The target is polymerase nucleotidyl transferase domain-containing protein.

Target sequence: MAMTEEGLIEEAGRRLTAAAPDADIILFGSRARGEARPDSDLDLLVIEPDFARRGEEYGRLRKELRGLDVAIDLVIYRRREAEEWGDVPGSFLNRVLGEGRVLAGT

Starting nanobody, numbered sequentially along the chain: ELQLVESGGGLVQAGGSLTVSCAASGFLLLVYTLHWSRQAPGKERELVATINGEGRTNYADTVKGRFTISRDNAKNTLYLQMNSLKPEDTAMYYCARRRGPRSNSYYWGQGTQVTVSG

This is the structural model for those sequences.
Amino acid sequence: MAMTEEGLIEEAGRRLTAAAPDADIILFGSRARGEARPDSDLDLLVIEPDFARRGEEYGRLRKELRGLDVAIDLVIYRRREAEEWGDVPGSFLNRVLGEGRVLAGT
Amino acid sequence: ELQLVESGGGLVQAGGSLTVSCAASGFLLLVYTLHWSRQAPGKERELVATINGEGRTNYADTVKGRFTISRDNAKNTLYLQMNSLKPEDTAMYYCARRRGPRSNSYYWGQGTQVTVSG
Repeated sequence: MAMTEEGLIEEAGRRLTAAAPDADIILFGSRARGEARPDSDLDLLVIEPDFARRGEEYGRLRKELRGLDVAIDLVIYRRREAEEWGDVPGSFLNRVLGEGRVLAGT
Repeated sequence: ELQLVESGGGLVQAGGSLTVSCAASGFLLLVYTLHWSRQAPGKERELVATINGEGRTNYADTVKGRFTISRDNAKNTLYLQMNSLKPEDTAMYYCARRRGPRSNSYYWGQGTQVTVSG
């Protein structure tokens, strides 16, 4: 049985929460704006307290999202980095925080 | 449109407790430094407590040990738990976020009244 759009979003949030229980997980992009097409990416931002190496952490979280029937755009930030950039006008983080939807939060 | 809406104010006896809340809309509060301020009649608005995106808090000396600032990122809501209330805590309580980096202006809520009677 194919998942609905909301089912895919909910499942992605659940998997990321299981893999990163101390993270805030935010849906952004066209799906958060209500402008998504059926083939739109699922755009996800994960803000973790910290992590050692970005590439390794990205890969760890990406692996947990395998098998979902949607293209996924995953972005990760350390909380310190998100604090630094969240108030910078024009930054990626500033835009996401203005349009996004929290799927899981601390 | 960015909004901050405080609630939970009321009348409370000295020595009592009260929690005020601030619901944010139009932005996710989770990474911003946020604060509670208060203004009593005839007095200047004063900072009460701050919390940054990492959860680090600071308090005015007049409330330290009695008040706790916290937030719930999933509910996009900021809280101020006030214990051991004194008549001197009577004020309109406001939550706030700076409008932008280095701005001297803030997004303010409309406030919620806390009145502490003896």

All structures and outcomes here came from computation, and none was measured.

The first mutant was L29->I, in the binder's CDR1, where the leucine had no consistent contact with the target. The prediction was that L29->I likely favored complex formation, and it was carried forward. The isoleucine had no consistent contact either, so the contacts did not explain the gain. A side chain that branches next to the backbone may have helped shape the loop.

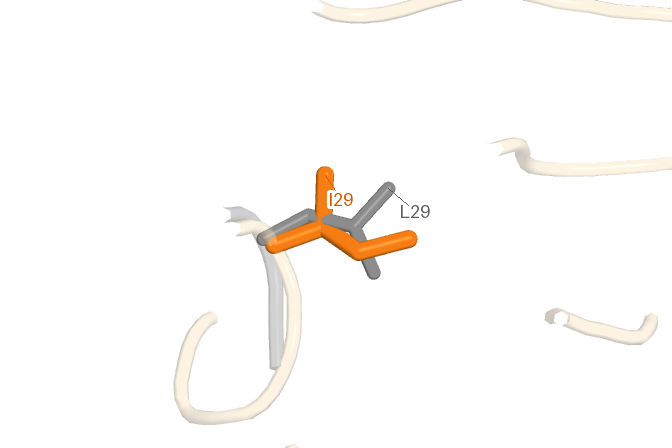
L29->I, with the old side chain in gray and the new one in orange; target residues are blue in close-ups, but none is near enough to be drawn here. Dashes in these pictures mark polar contacts in a single prediction; the text goes by what most predictions agree on, which may be fewer bonds.

Next came L30->I + V31->I, also in CDR1. L30 had rested against target D24, I26 and L97 and made a backbone hydrogen bond to target R79, while V31 had touched target A82, E83 and L97. In simulations of the complex, this mutant was predicted to bind less favorably than the best design so far, and it was dropped. It could not be placed reliably on the target. Reshaping two neighboring contact residues may have spoiled the fit, but this mutant alone could not assign the blame to either.

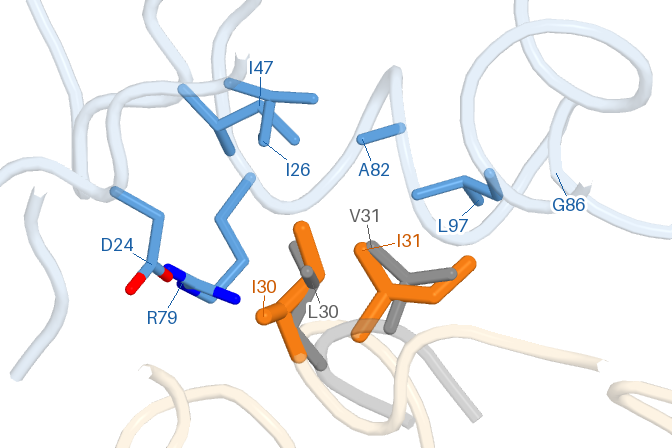
L30->I + V31->I, with target D24, I26, R79, A82 and L97 among the residues drawn.

R99->K changed a CDR3 arginine that had no lasting contact with the target. The mutation made no appreciable difference to predicted binding and was not kept. The lysine only grazed target D87, and binder P101 lost its contact with target P89. Keeping a positive charge at the edge of the site probably changed little that mattered.

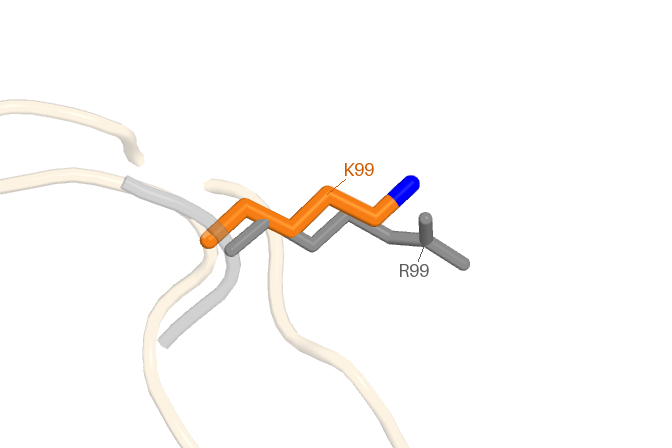
R99->K, with no target residue near enough to be drawn.

G26->A + Y32->D changed both ends of CDR1. G26 had just brushed target G98, while Y32 had lain against target G86, D87 and L97 and hydrogen-bonded to the backbone of G86. As modelled, the pair likely disfavored complex formation by a wide margin, and it was discarded. No dependable binding arrangement emerged. An aspartate near target D87 would put two negative charges together, and alanine might have restricted a turn that needed glycine, but the two effects could not be separated.

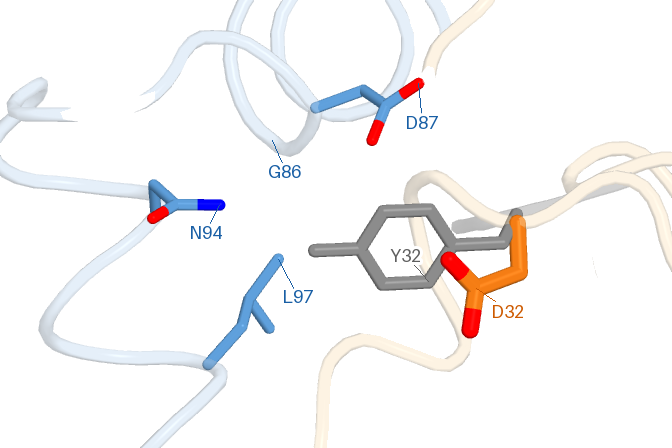
Y32->D, with the mutant laid onto the earlier design's pose beside target G86, D87, N94 and L97.

V31->I was then tried alone, adding one carbon to the valine that sat against target A82, E83 and L97. The mutant was computed to bind less favorably than the best design so far, so valine stayed. Its position on the target was too uncertain to read contacts from. One possibility is that the loop, with the neighbors it had at this point, could not accommodate the extra bulk.

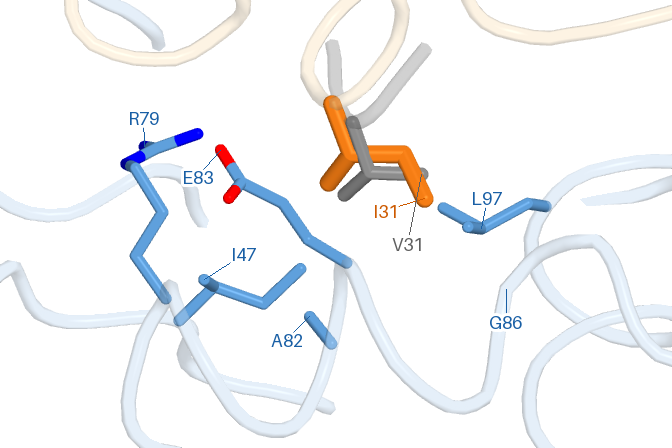
V31->I, shown with target I47, R79, A82, E83, G86 and L97.

Y32->K + R97->T changed two binder residues that both reached target D87. Y32 in CDR1 had touched it along with target G86 and L97, and R97 in CDR3 had formed a salt bridge with it. Together the mutations made predicted binding stronger, and both joined L29->I in the best design so far.

K32 took over the salt bridge to D87, and T97 had no regular contact. Elsewhere, binder F27 settled against target L97 and G98, and binder G53 gained a backbone hydrogen bond to target R79, while binder P101 lost target P89. Moving the positive charge from CDR3 to CDR1 may have let the nanobody seat itself better, although this mutant could not credit either mutation alone.

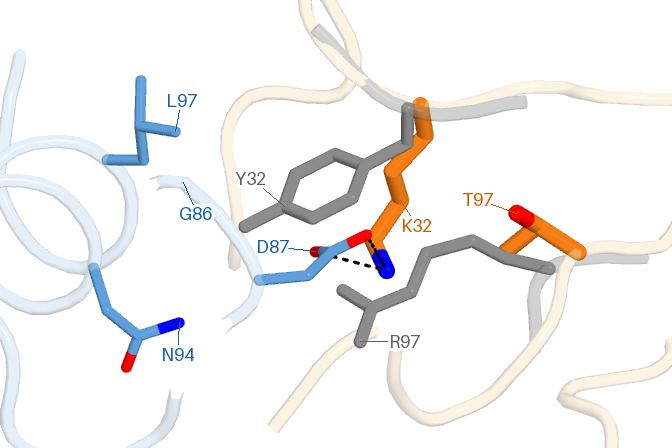
Y32->K + R97->T, shown with target G86, D87, N94 and L97.

L28->V shortened a CDR1 leucine that had nestled among target I26, L97, G100 and V102, with a hydrogen bond between its backbone and that of L97. By the calculations, L28->V likely disfavored complex formation heavily, and leucine was retained. Valine kept that hydrogen bond and most of the packing but no longer reached I26. The backbone hydrogen bond between binder framework residue N73 and target T106 also disappeared. This hydrophobic patch seemed to need the full reach of leucine.

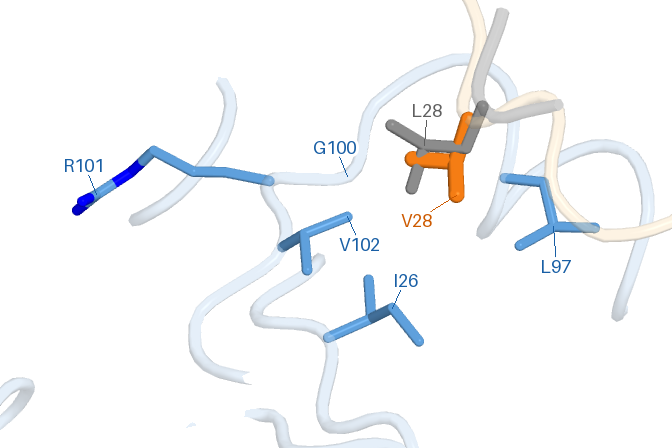
L28->V, shown with target I26, L97, G100, R101 and V102.

V31->I came up again, now alongside binder K32 and T97, with the valine touching target A82, E83, G86 and L97. In simulations, this mutant was predicted to bind more favorably than the best design so far, and it took that design's place. Isoleucine touched the same helical residues, so it may simply have filled the space between them more fully. The same mutation had hurt before Y32->K + R97->T, which suggests that those changes made room for it. A mutation that fails in one background can be worth retesting after its neighbors change.

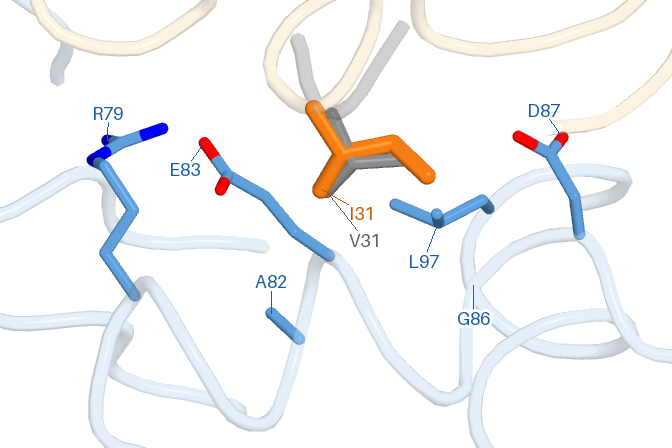
V31->I, shown with target R79, A82, E83, G86, D87 and L97.

K32->N put a shorter, neutral side chain in place of the CDR1 lysine that had paired with target D87. It made predicted binding weaker and was dropped. Asparagine found no stable partner on the target, so the lost salt bridge was the likely cost.

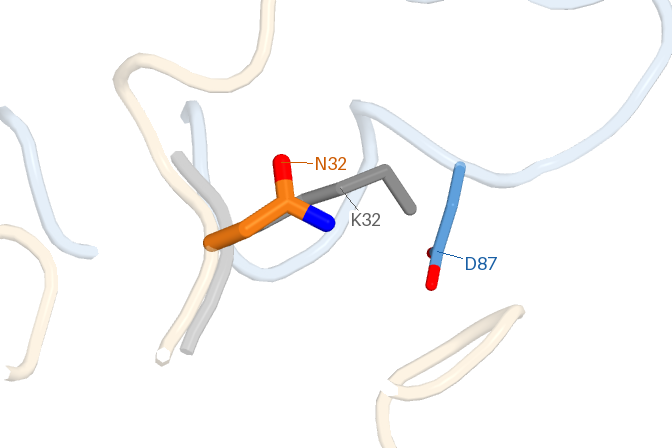
K32->N, shown with target D87.

K32->Y exchanged that same salt-bridging lysine for the original tyrosine. In the model, K32->Y likely disfavored complex formation, and lysine stayed. Tyrosine only skimmed target D87, and binder P101 lost its contact with that residue. Binder E54 was no longer close to the like charge of target E83, but any relief was evidently too small to compensate. Together with the asparagine result, this pointed to the value of a positive charge at position 32 in this background.

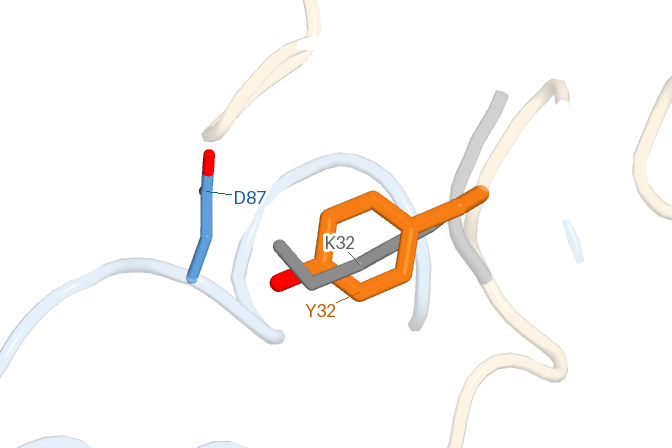
K32->Y, shown with target D87.

F27->K replaced a CDR1 phenylalanine that had leaned on target L97 and G98. The modelled complex was far less favorable than that of the best design so far, and the mutation was rejected. The mutant had no convincing placement on the target. Leucine and glycine offer a surface suited to a flat, nonpolar ring, and lysine would probably have had to shed water there without an opposite charge to pair with.

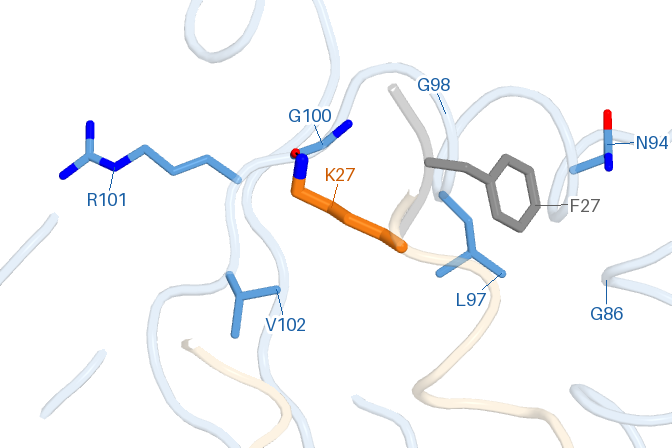
F27->K, with target N94, L97, G98 and R101 among the residues drawn.

P101->N changed a CDR3 proline that had rested against target D87. It left predicted binding about the same, so proline was kept. Asparagine made glancing contacts with target E83 and D87. Since a rigid ring and a polar amide did about equally well, this position probably contributed little.

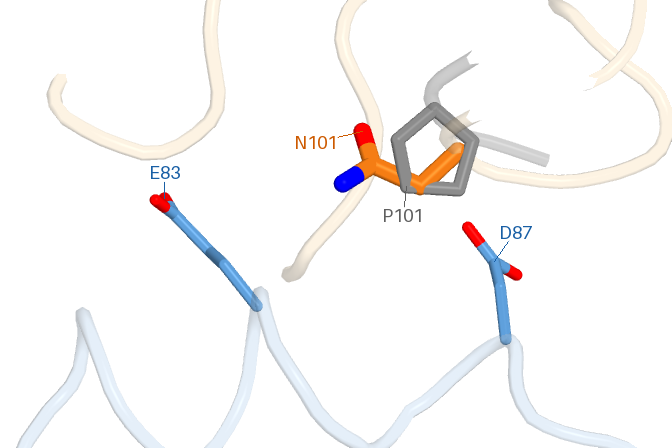
P101->N, shown with target E83 and D87.

L28->R went back to the CDR1 leucine seated among target I26, L97, G100 and V102. The prediction was that L28->R likely disfavored complex formation severely, and it was not kept. No trustworthy model of the bound mutant resulted. Arginine has the length that valine lacked, but it would bring a charge into a largely nonpolar patch. The two substitutions suggested that this position needed both reach and hydrophobicity.

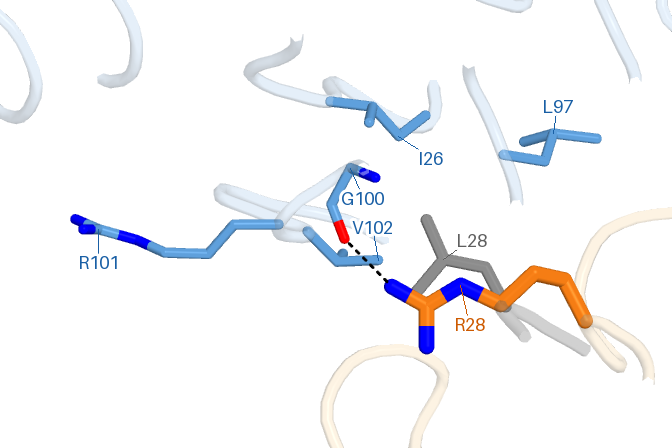
L28->R, shown with target I26, L97, G100, R101 and V102.

I31->K + G100->Y altered two binder loops. I31 in CDR1 had fitted against target A82, E83, G86 and L97, and G100 in CDR3 had lightly touched target D87. From the simulations, the mutant was expected to bind far less favorably than the best design so far, and it was discarded. Its binding geometry was unresolved. Lysine may have disrupted the nonpolar packing despite the acidic residues nearby, or tyrosine may have crowded CDR3, and either or both could have been responsible.

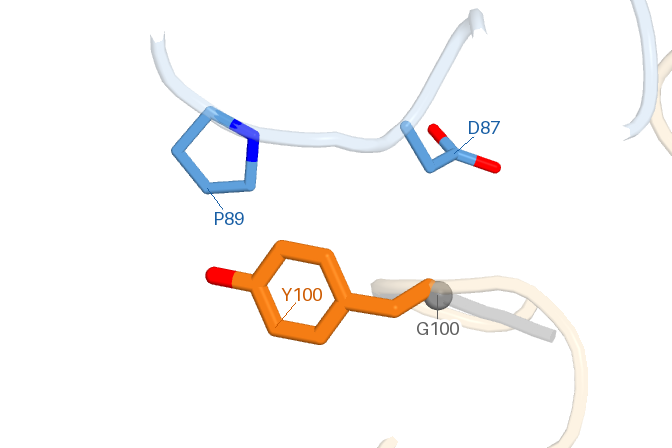
G100->Y, with the mutant laid onto the earlier design's pose beside target D87 and P89.

I31->V + K32->Y restored two starting residues in CDR1. I31 had contacted target A82, E83, G86 and L97, and K32 had held the salt bridge to target D87. The pair made computed binding weaker, so I31 and K32 stayed.

Valine reached only A82 and E83, while tyrosine touched L97 and hydrogen-bonded to the backbones of G86 and D87. Binder R99 picked up a salt bridge to D87, binder N73 gained a hydrogen bond to target T106, and binder E54 was no longer near E83. However, binder L30 lost target L97, and binder P101 lost D87. The new polar contacts apparently did not repay the loss of CDR1 packing and of the lysine.

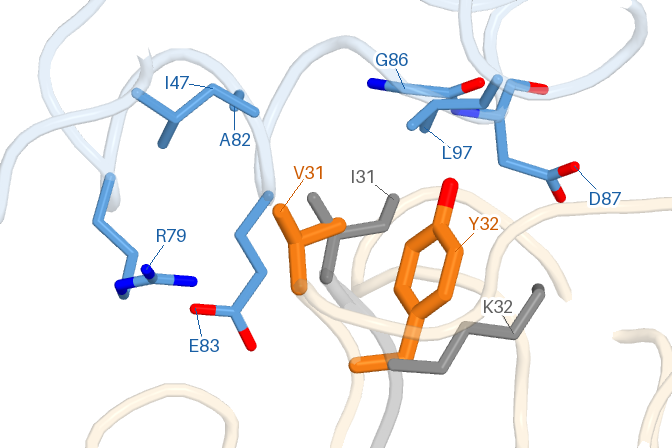
I31->V + K32->Y, with target A82, E83, G86, D87 and L97 among the residues drawn.

L30->F enlarged the CDR1 leucine that had lain against target D24, I26 and L97 and made a backbone hydrogen bond to target R79. As modelled, L30->F likely disfavored complex formation to a large degree, and it was dropped. The ring kept those packing partners and also reached target I47, but the hydrogen bond was gone. Binder F27 lost target G98, and binder I31 lost target G86. The larger side chain may have propped the loop away from the surface, gaining a contact at its neighbors' expense.

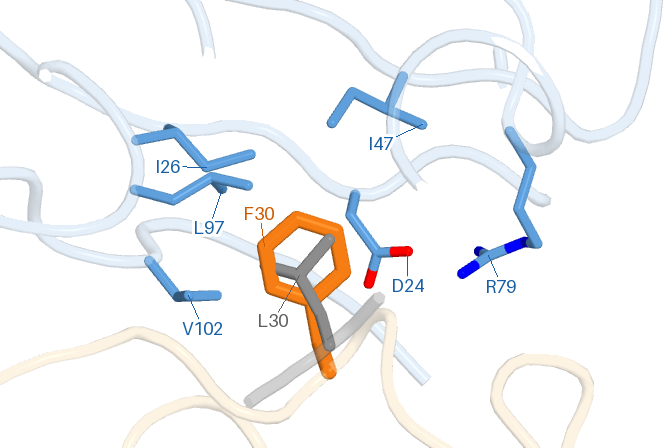
L30->F, shown with target D24, I26, I47, R79, L97 and V102.

G26->L added a side chain at the start of CDR1, where glycine had made only faint contact with target G98. The mutant was predicted to bind much less favorably than the best design so far, and glycine remained. There was no reliable bound structure to inspect. So faint a contact hardly explained the loss, and more plausibly the loop needed glycine's small size or backbone freedom. The earlier mutant containing G26->A fitted that reading, although it also carried Y32->D.

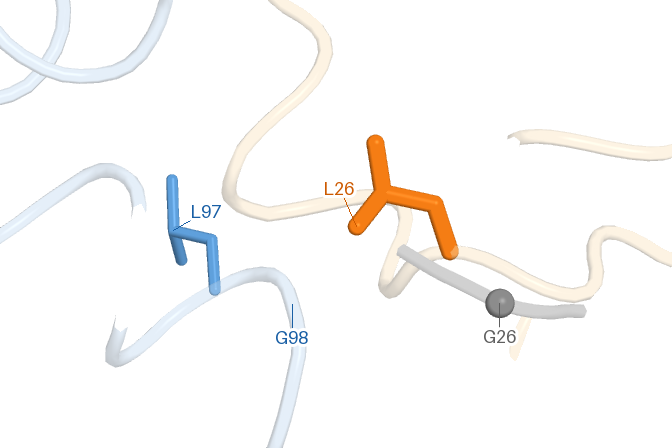
G26->L, with the mutant laid onto the earlier design's pose beside target L97 and G98.

The best design overall carried L29->I + V31->I + Y32->K + R97->T. It was predicted to bind far better than the starting nanobody, with moderate confidence in the modelled interface.

Final sequence: ELQLVESGGGLVQAGGSLTVSCAASGFLILIKTLHWSRQAPGKERELVATINGEGRTNYADTVKGRFTISRDNAKNTLYLQMNSLKPEDTAMYYCATRRGPRSNSYYWGQGTQVTVSG

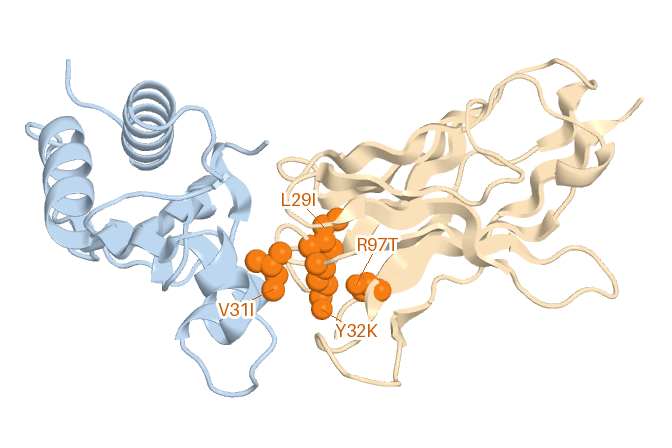
The whole final complex, with the target in pale blue, the binder in pale orange and the side chains that differ from the start as orange spheres.

For this target, the predictions favored a binder whose CDR1 laid closely fitted hydrophobic side chains around target L97. That meant phenylalanine at binder position 27 against target L97 and G98, leucine at 28 reaching target I26 and V102, and leucine at 30 against target D24 and I26. Isoleucine at 31 suited the helical surface around target A82, E83 and G86, but only once binder K32 and T97 were present. Beside this patch, lysine at 32 paired with target D87 and did better than asparagine or tyrosine.

Glycine at binder position 26 and isoleucine at 29 were also preferred, possibly for loop shape. Hydrogen bonds from binder G53 to target R79, and from binder N73 to target D24 and T106, rounded out the modelled site, though neither position was mutated. CDR3 positions 99 and 101 each tolerated the one substitution tried.

The predictions argued against putting a charge at binder position 27 or 28, shortening 28, placing a bulky ring at 30, adding bulk at 26, or removing the positive charge at 32. Aspartate at 32, lysine at 31 and tyrosine at 100 were also suspect, but each was tested only alongside another mutation.